Client: The target is a putative beta-lactamase-inhibitor-like, PepSY-like domain-containing protein from Reichenbachiella. What site does my 93-residue minibinder start on?

Target sequence: MNKHLALLIIGLLVAWSPTLAQDIPQNRVPSVIVNRFKQDFPKAYDIEWKVKNNQYNVEFETGIFTDHEIWYDTTGEIIRHEEEISHNELPSPVTAKLDRDFNGFRIDDAKRITTSSTVDYSVELNSFTQEWKIIFDKNGEISTQIAD

Starting design: MTAEEELAEILEFLRELKKTAKANKMTFDEVFRLGRSEAGDEGAAYLFDVLDEFIAAEGPRLRSLLDYFKSNPEEVISRLLRFIAEREARERR

Modelled complex:
């Protein structure tokens, strides 16, 4: 039963949390990337930049509780965009697959994953005994299934 | 405090619970229930009380609080604001 410890741990973690070394200030991000980002998401808030493996990552929010994550290459091209979605935004083939093959699981999170060539859907599922992270294409075909 | 100010406080509280859930690899609903059970009569209990009453009032429309907000944000925010205003009116009597 680690769940009630989570709230107690959060109080302690805030007091003892180290500064994350991956976060960088916006002035360390190439201007081509920042300009592209501001043009695409002028109303973004809670913006956090990171650099990792020669890619620039930005985490931000839009609207009401919609989390985003984007990876840019060094030239400002979007490599990958992950956007939180409501469960009812999942394609019908995906929800049908979930109802058929994962009955008894609760959907904890759903995201749309967009690259230059694909749109896929990441779904986090939970039951009493199992947690899964599954990536579906728009037709409900699974490309990845990882125990969480 | 106005209903709009209280709405803003509640939305910030929900955002913090969402961040907590993500940081601890828990669902939002698990963090909400755990936080509710741990709050007792302390300061956060008021916020949990308002949210619990709203959840009950929405009934079948609300199966998952966070998903409800994502599904129709403007309507849900309007419903919550109205709920807060009505609750405050009852308390003034």
């Amino acid at each position: 039963m680690n769940k009630h410890l989570a709230l107690l741990i959060i109080g302690l973690l805030v007091a003892w949390s180290p500064t994350l070394a991956q976060d960088i200030p916006q002035n360390r991000v190439p201007s081509v990337i920042v300009n592209r980002f501001k043009q695409d998401f002028p109303k973004a808030y809670d913006i956090e930049w990171k650099v990792k493996n020669n890619q620039y990552n930005v985490e931000f929010e839009t609207g009401i509780f919609t989390d985003h994550e984007i990876w840019y290459d060094t030239t400002g091209e979007i490599i990958r965009h992950e956007e939180e979605i409501s469960h009812n935004e999942l394609p019908s083939p995906v929800t049908a697959k979930l109802d058929r093959d994962f009955n008894g699981f609760r959907i904890d999170d759903a995201k749309r994953i967009t690259t230059s060539s694909t749109v896929d859907y990441s779904v986090e599922l939970n039951s009493f005994t199992q947690e899964w992270k599954i990536i579906f294409d728009k037709n409900g075909e699974i490309s990845t299934q990882i125990a969480d | 405090m106005t209903a709009e100010e209280e709405l803003a406080e509640i939305l910030e509280f929900l955002r913090e619970l969402k961040k907590t859930a993500k940081a601890n690899k828990m669902t939002f609903d698990e963090v909400f229930r755990l936080g509710r059970s741990e709050a007792g009569d302390e300061g956060a209990a008021y916020l949990f009380d308002v949210l619990d009453e709203f959840i009950a009032a929405e009934g079948p429309r609300l199966r998952s609080l966070l998903d409800y907000f994502k599904s129709n944000p403007e309507e849900v925010i309007s419903r919550l604001l109205r709920f807060i205003a009505e609750r405050e009116a009852r308390e003034r009597r």

Consultant: It sits on a hydrophobic loop, target I64 and F65, flanked by target acids E61, D67 and E84. Binder L11, L14, L66 and F69 gather around target F65, while basic side chains pair with the acids. All structures and binding effects here are computed, not measured, and may be mistaken.

Client: The start is our working design. What happens with binder mutations R to A at position 15 and F to E at position 69?

Consultant: R15 pairs with target E61 and touches Y45 and F65, while F69 covers target I64 and F65. Computed binding goes down sharply, leaving no reliable pose. Removing a salt bridge and putting an acid against the hydrophobic loop could both contribute.

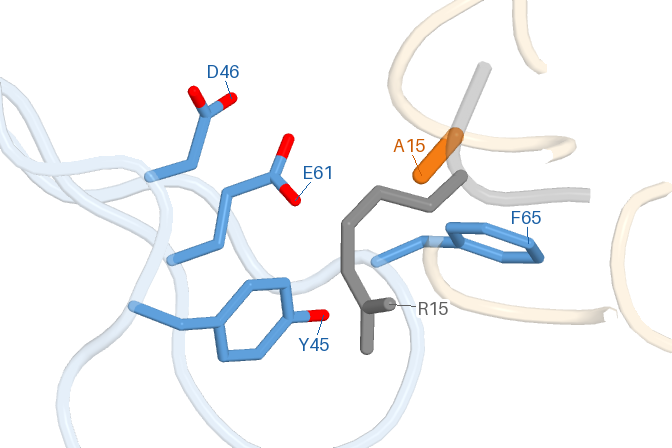
R to A at position 15 near target Y45, D46, E61 and F65, with the old side chain gray, the new orange and the target blue. The close-ups each come from a single predicted structure, whose polar contacts are dashed; the text counts only contacts that most of the models share.

Client: How about R to M at position 15, L to M at position 34 and E to D at position 38?

Consultant: Only R15, the partner of target E61, has steady contacts. This variant is far less likely to bind, by the model, and its placement is uncertain. Methionine cannot replace the salt bridge, though the other mutations may matter too.

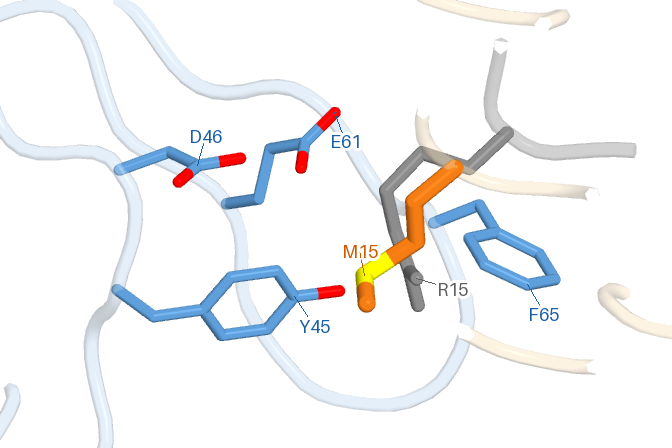
R to M at position 15, with target Y45, D46, E61 and F65.

Client: And K to Y at position 18, T to S at position 27 and K to L at position 70?

Consultant: K18 lies on target F65 and pairs with target D67 and E84. K70 also pairs with E84, and T27 touches target D108. The combination is expected to reduce affinity greatly. No convincing complex emerges, plausibly because those acids lose their positive partners.

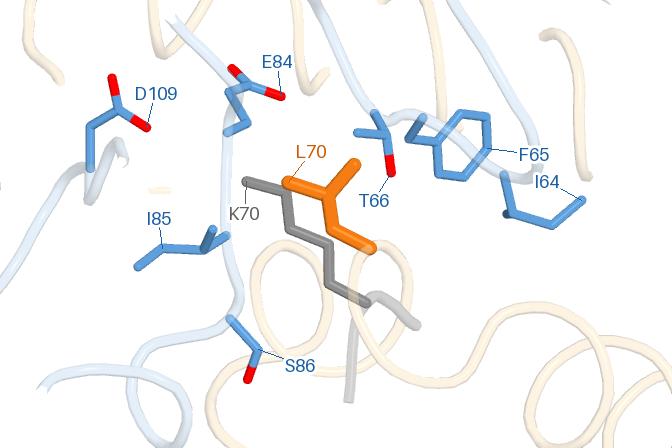
K to L at position 70, overlaid on the earlier pose near target F65, E84 and S86.

Client: What about R to H at position 15, D to I at position 41 and K to R at position 70?

Consultant: R15 and K70 pair with target E61 and E84 respectively, while D41 has no regular partner. Computed binding goes up, and this becomes the working design. H15 hydrogen bonds to target E61 and touches F65, I41 meets target L5 and I9, and R70 keeps the E84 salt bridge while reaching target I85. Binder K22 also pairs with target D67, although binder L11, L14 and L66 loosen from target F65. New hydrophobic contact may help, but no single mutation can take the credit.

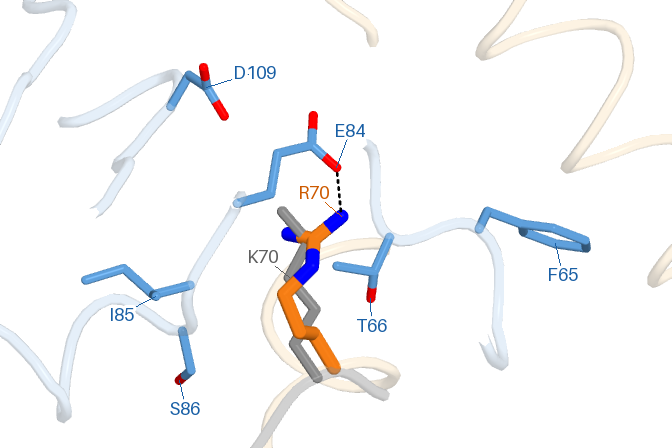
K to R at position 70, with target E84, I85 and S86.

Client: Suppose we take H to R at position 15 and V to A at position 31.

Consultant: H15 contacts target E61 and F65, and V31 lies off the interface. Computed binding goes down a long way. Arginine regains its salt bridge to target E61, but binder R70 leaves target I85 and S86, and binder K22 trades target E59 for a spot near the like-charged K111. Those changes, or poorer internal packing with alanine, could be responsible.

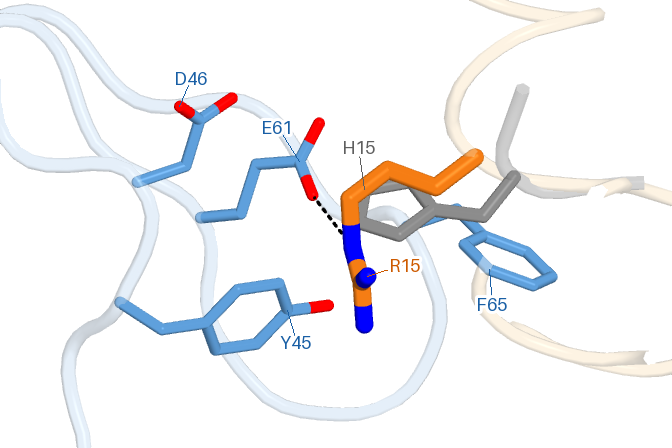
H to R at position 15, with target Y45, D46, E61 and F65.

Client: What if H to R at position 15 comes with E to F at position 9 and I to V at position 10?

Consultant: H15 bonds to target E61, E9 touches target M1, and binder I10 has no lasting contact. By the model, this variant is much less likely to bind. It has no dependable pose, so contacts cannot identify the cause.

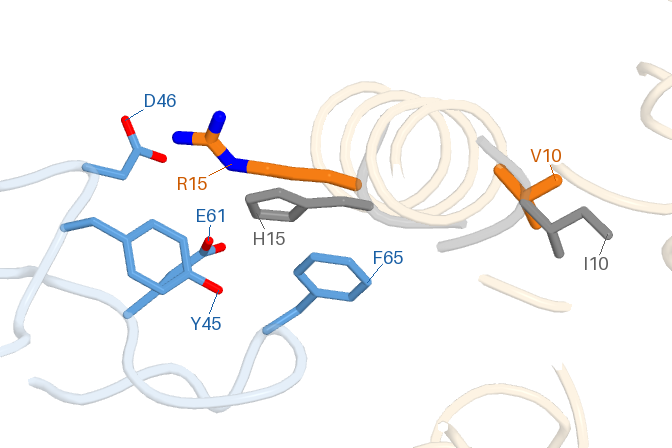
H to R at position 15 and I to V at position 10, with target Y45, E61 and F65.

Client: And H to R at position 15 with T to I at position 20 and R to Q at position 70?

Consultant: Besides H15 at target E61, this involves T20 on target I10 and R70 on target E84, I85 and S86. Computed binding is about unchanged. The binder sits differently, with R15 hydrogen bonding to target Y45 and the G63 and I64 backbone, Q70 bonding to target E84, and I20 disengaged. The new bonds may offset the lost salt bridge. The working design stays.

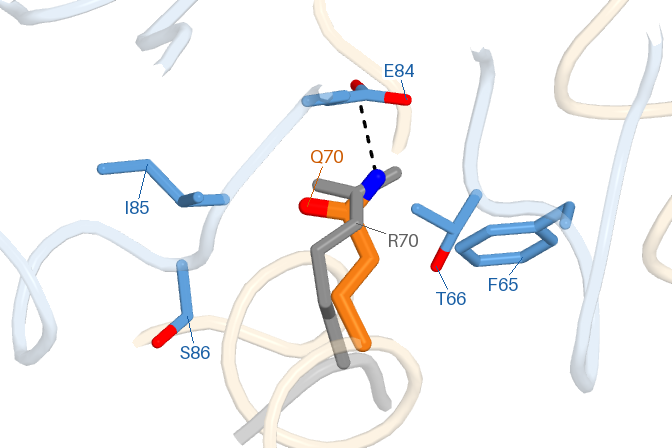
R to Q at position 70, with target F65, E84 and S86.

Client: What do K to E at position 22 and D to N at position 67 do?

Consultant: K22 pairs with target E59 and D67. The binder's own D67 hydrogen bonds to target S86 and the H87 backbone. These mutations are expected to reduce affinity severely, and no clear pose remains. Placing an acid opposite target acids is a likely cost, though the asparagine's share is unknown.

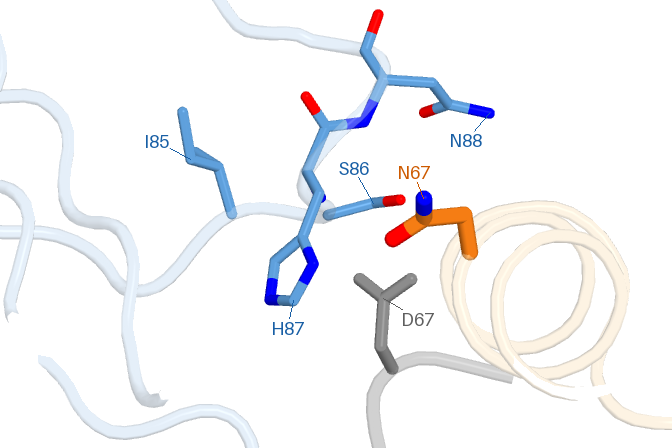
D to N at position 67, overlaid on the earlier pose near target S86, H87 and N88.

Client: How about E to K at position 9, N to E at position 24 and R to Q at position 70?

Consultant: E9 touches target M1, N24 touches target V14, and R70 pairs with target E84. Computed binding goes down steeply. In a shifted pose, K9 lacks a steady partner, E24 meets target L7, and Q70 bonds to the backbone of target F65. Glutamine is tolerated in the earlier variant, so perhaps here nothing makes up for the salt bridge.

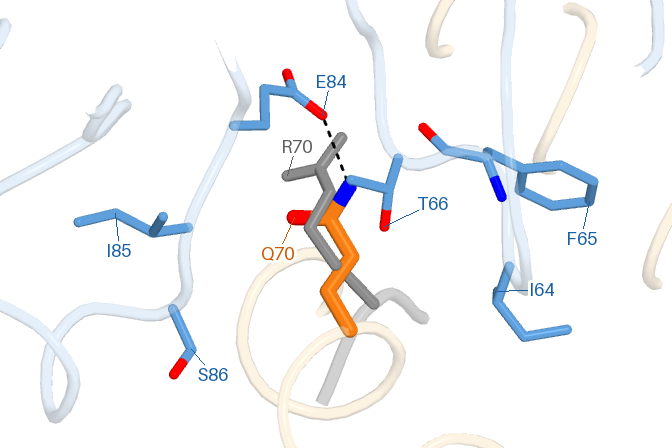
R to Q at position 70, with target I64, F65 and E84.

Client: Consider E to S at position 9, E to G at position 30 and D to E at position 67.

Consultant: E9 rests on target M1, E30 sits near the like-charged target E131, and binder D67 bonds to target S86 and H87. The model makes this variant far less likely to bind and cannot place it with confidence. Glycine may weaken the second helix, and the longer glutamate may fit aspartate's hydrogen bonds poorly.

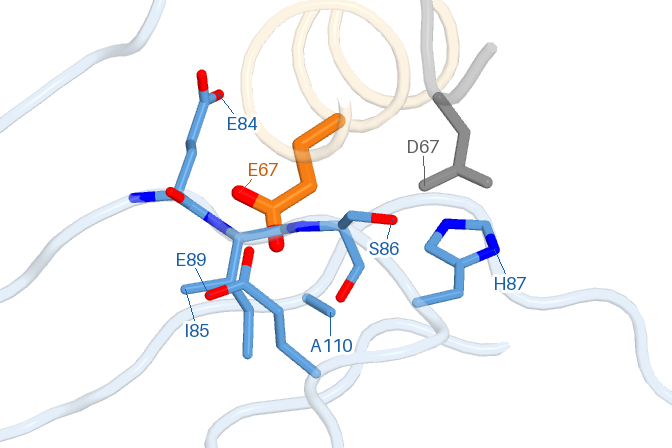
D to E at position 67, overlaid on the earlier pose near target S86, H87 and E89.

Client: What of E to D at position 12 and P to I at position 60?

Consultant: E12 only grazes target K3, and P60 lies in a loop without a regular target partner. The pair is expected to enhance affinity, and both enter the working design. Neither new residue steadily touches the target, so contacts do not explain the gain.

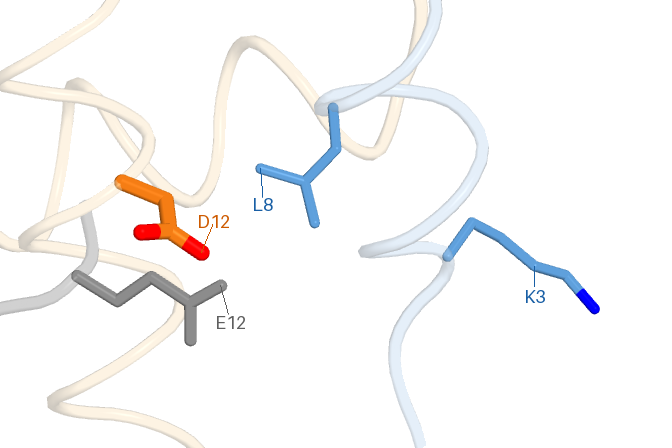
E to D at position 12, with target K3 and L8.

Client: And R to S at position 63 with D to Y at position 67?

Consultant: R63 lies against the similarly charged target R106, and binder D67 bonds to target S86 and H87. Computed binding holds roughly level, so the working design stays. S63 hydrogen bonds to target D108, while Y67 bonds to target H87 and spreads across I107 to A110. The broader contact brings no clear net gain.

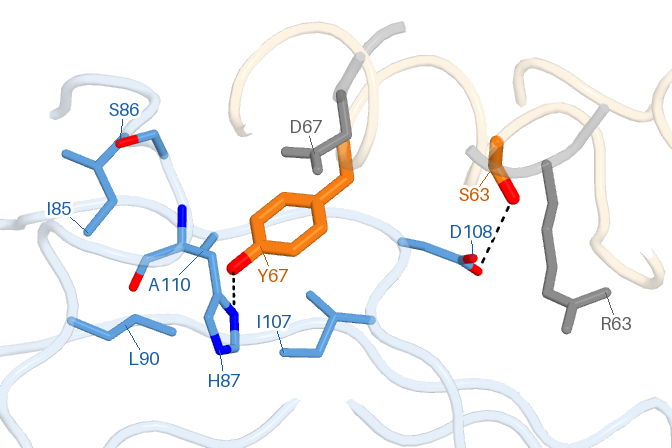
D to Y at position 67 and R to S at position 63, with target H87, I107, D108 and A110.

Client: What if V to L at position 31 joins those same two mutations?

Consultant: V31 is away from the interface, with R63 by target R106 and binder D67 by target S86 and H87. Computed binding goes down relative to the working design. S63 and Y67 find much the same neighbours, but the pose shifts and binder H15, K18 and R70 each lose some contact. L31 is the only difference from the previous variant and stays off the target, so it probably acts through the binder's own packing.

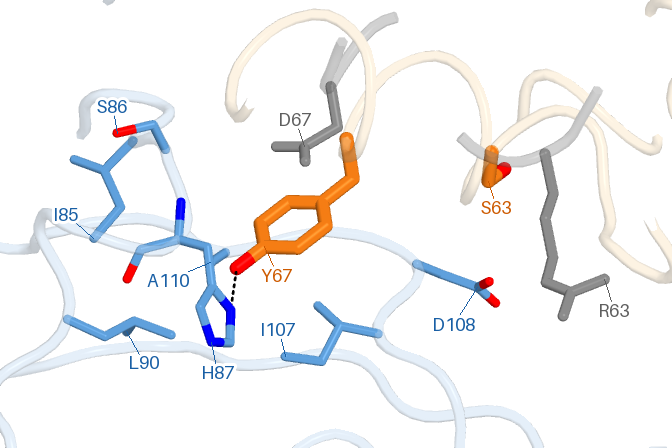
D to Y at position 67 and R to S at position 63, with target S86, H87, I107 and D108.

Client: What happens with L to V at position 11, F to M at position 13 and R to L at position 70?

Consultant: L11 just brushes target F65, F13 has no regular partner, and R70 pairs with target E84 while resting on I85 and S86. This variant is expected to reduce affinity markedly, and its position on the target is unresolved. Leucine offers target E84 neither a charge nor a hydrogen bond, a plausible cost, though the two mutations in the first helix may contribute.

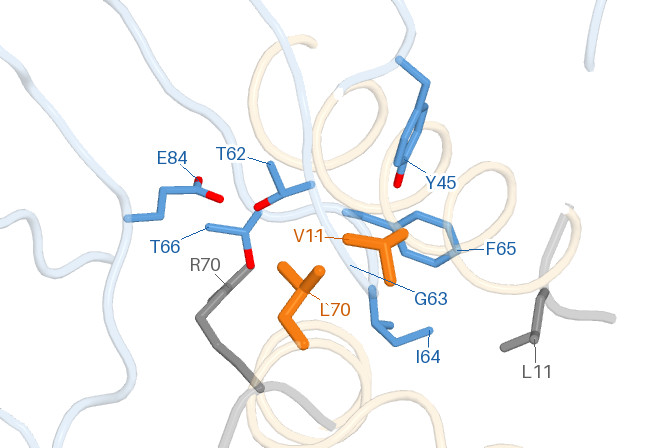
R to L at position 70 and L to V at position 11, overlaid on the earlier pose near target I64, F65 and E84.

Client: How about D to E at position 12, E to A at position 16 and D to Y at position 67?

Consultant: D12 and E16 have no stable target partners, and binder D67 bonds to target S86 and H87. This variant is more likely to bind, by the model, and becomes the working design. Y67 hydrogen bonds to target H87 and covers S86 and I107 to A110, while E12 and A16 stay clear. The pose shifts, bringing binder L14 to target F65, K19 to target D46 and L34 to target W16. The ring may suit that broad surface, but it brings no net gain in either variant with S63, so any benefit seems to depend on the accompanying residues.

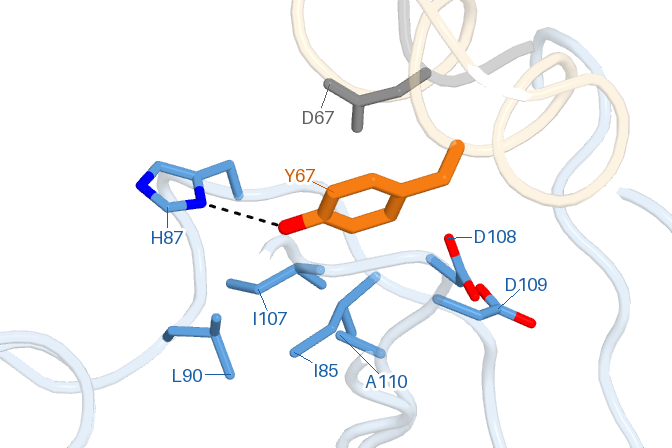
D to Y at position 67, with target H87, I107, D108, D109 and A110.

Client: Which design comes out best?

Consultant: That last variant, whose computed binding is far above the start's. It carries H15, A16, I41, I60, Y67 and R70, with position 12 back to its original glutamate.

Final design: MTAEEELAEILEFLHALKKTAKANKMTFDEVFRLGRSEAGIEGAAYLFDVLDEFIAAEGIRLRSLLYYFRSNPEEVISRLLRFIAEREARERR

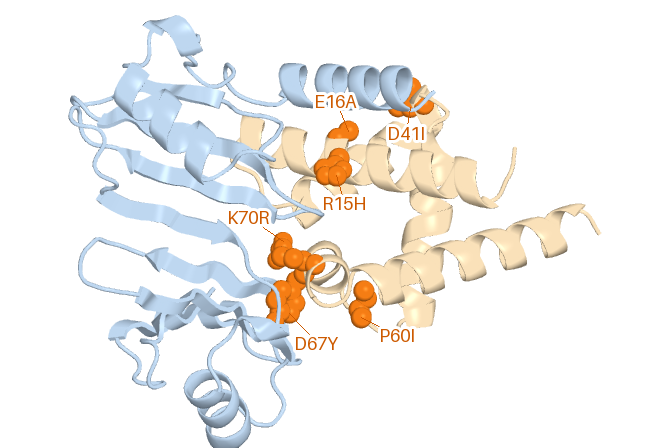
The whole final complex, with the target pale blue, the binder pale orange and the side chains that differ from the start as orange spheres.

Client: So what does this target want from a binder?

Consultant: The predictions favor hydrophobic cover for the target's loop, with binder L14, L66 and F69 on target F65, and binder P73 and I77 on target I64. Around it they favor basic side chains facing acids: binder K18 with target D67 and E84, K19 with target D46, R70 with target E84 and D109, and R61 and R63 toward target D108 and E131. In a suitable background, tyrosine at position 67 adds a broad contact and a hydrogen bond to target H87. Binder F13, L34 and L47 supply further hydrophobic contact with the target's N-terminal helix.

The predictions argue against acids at binder positions 22 and 69, leucine at 70, and losing the charge at 18. Each comes with other mutations, so its individual cost is uncertain. Positions off the interface deserve care too, since both variants that replace binder V31 lower computed binding.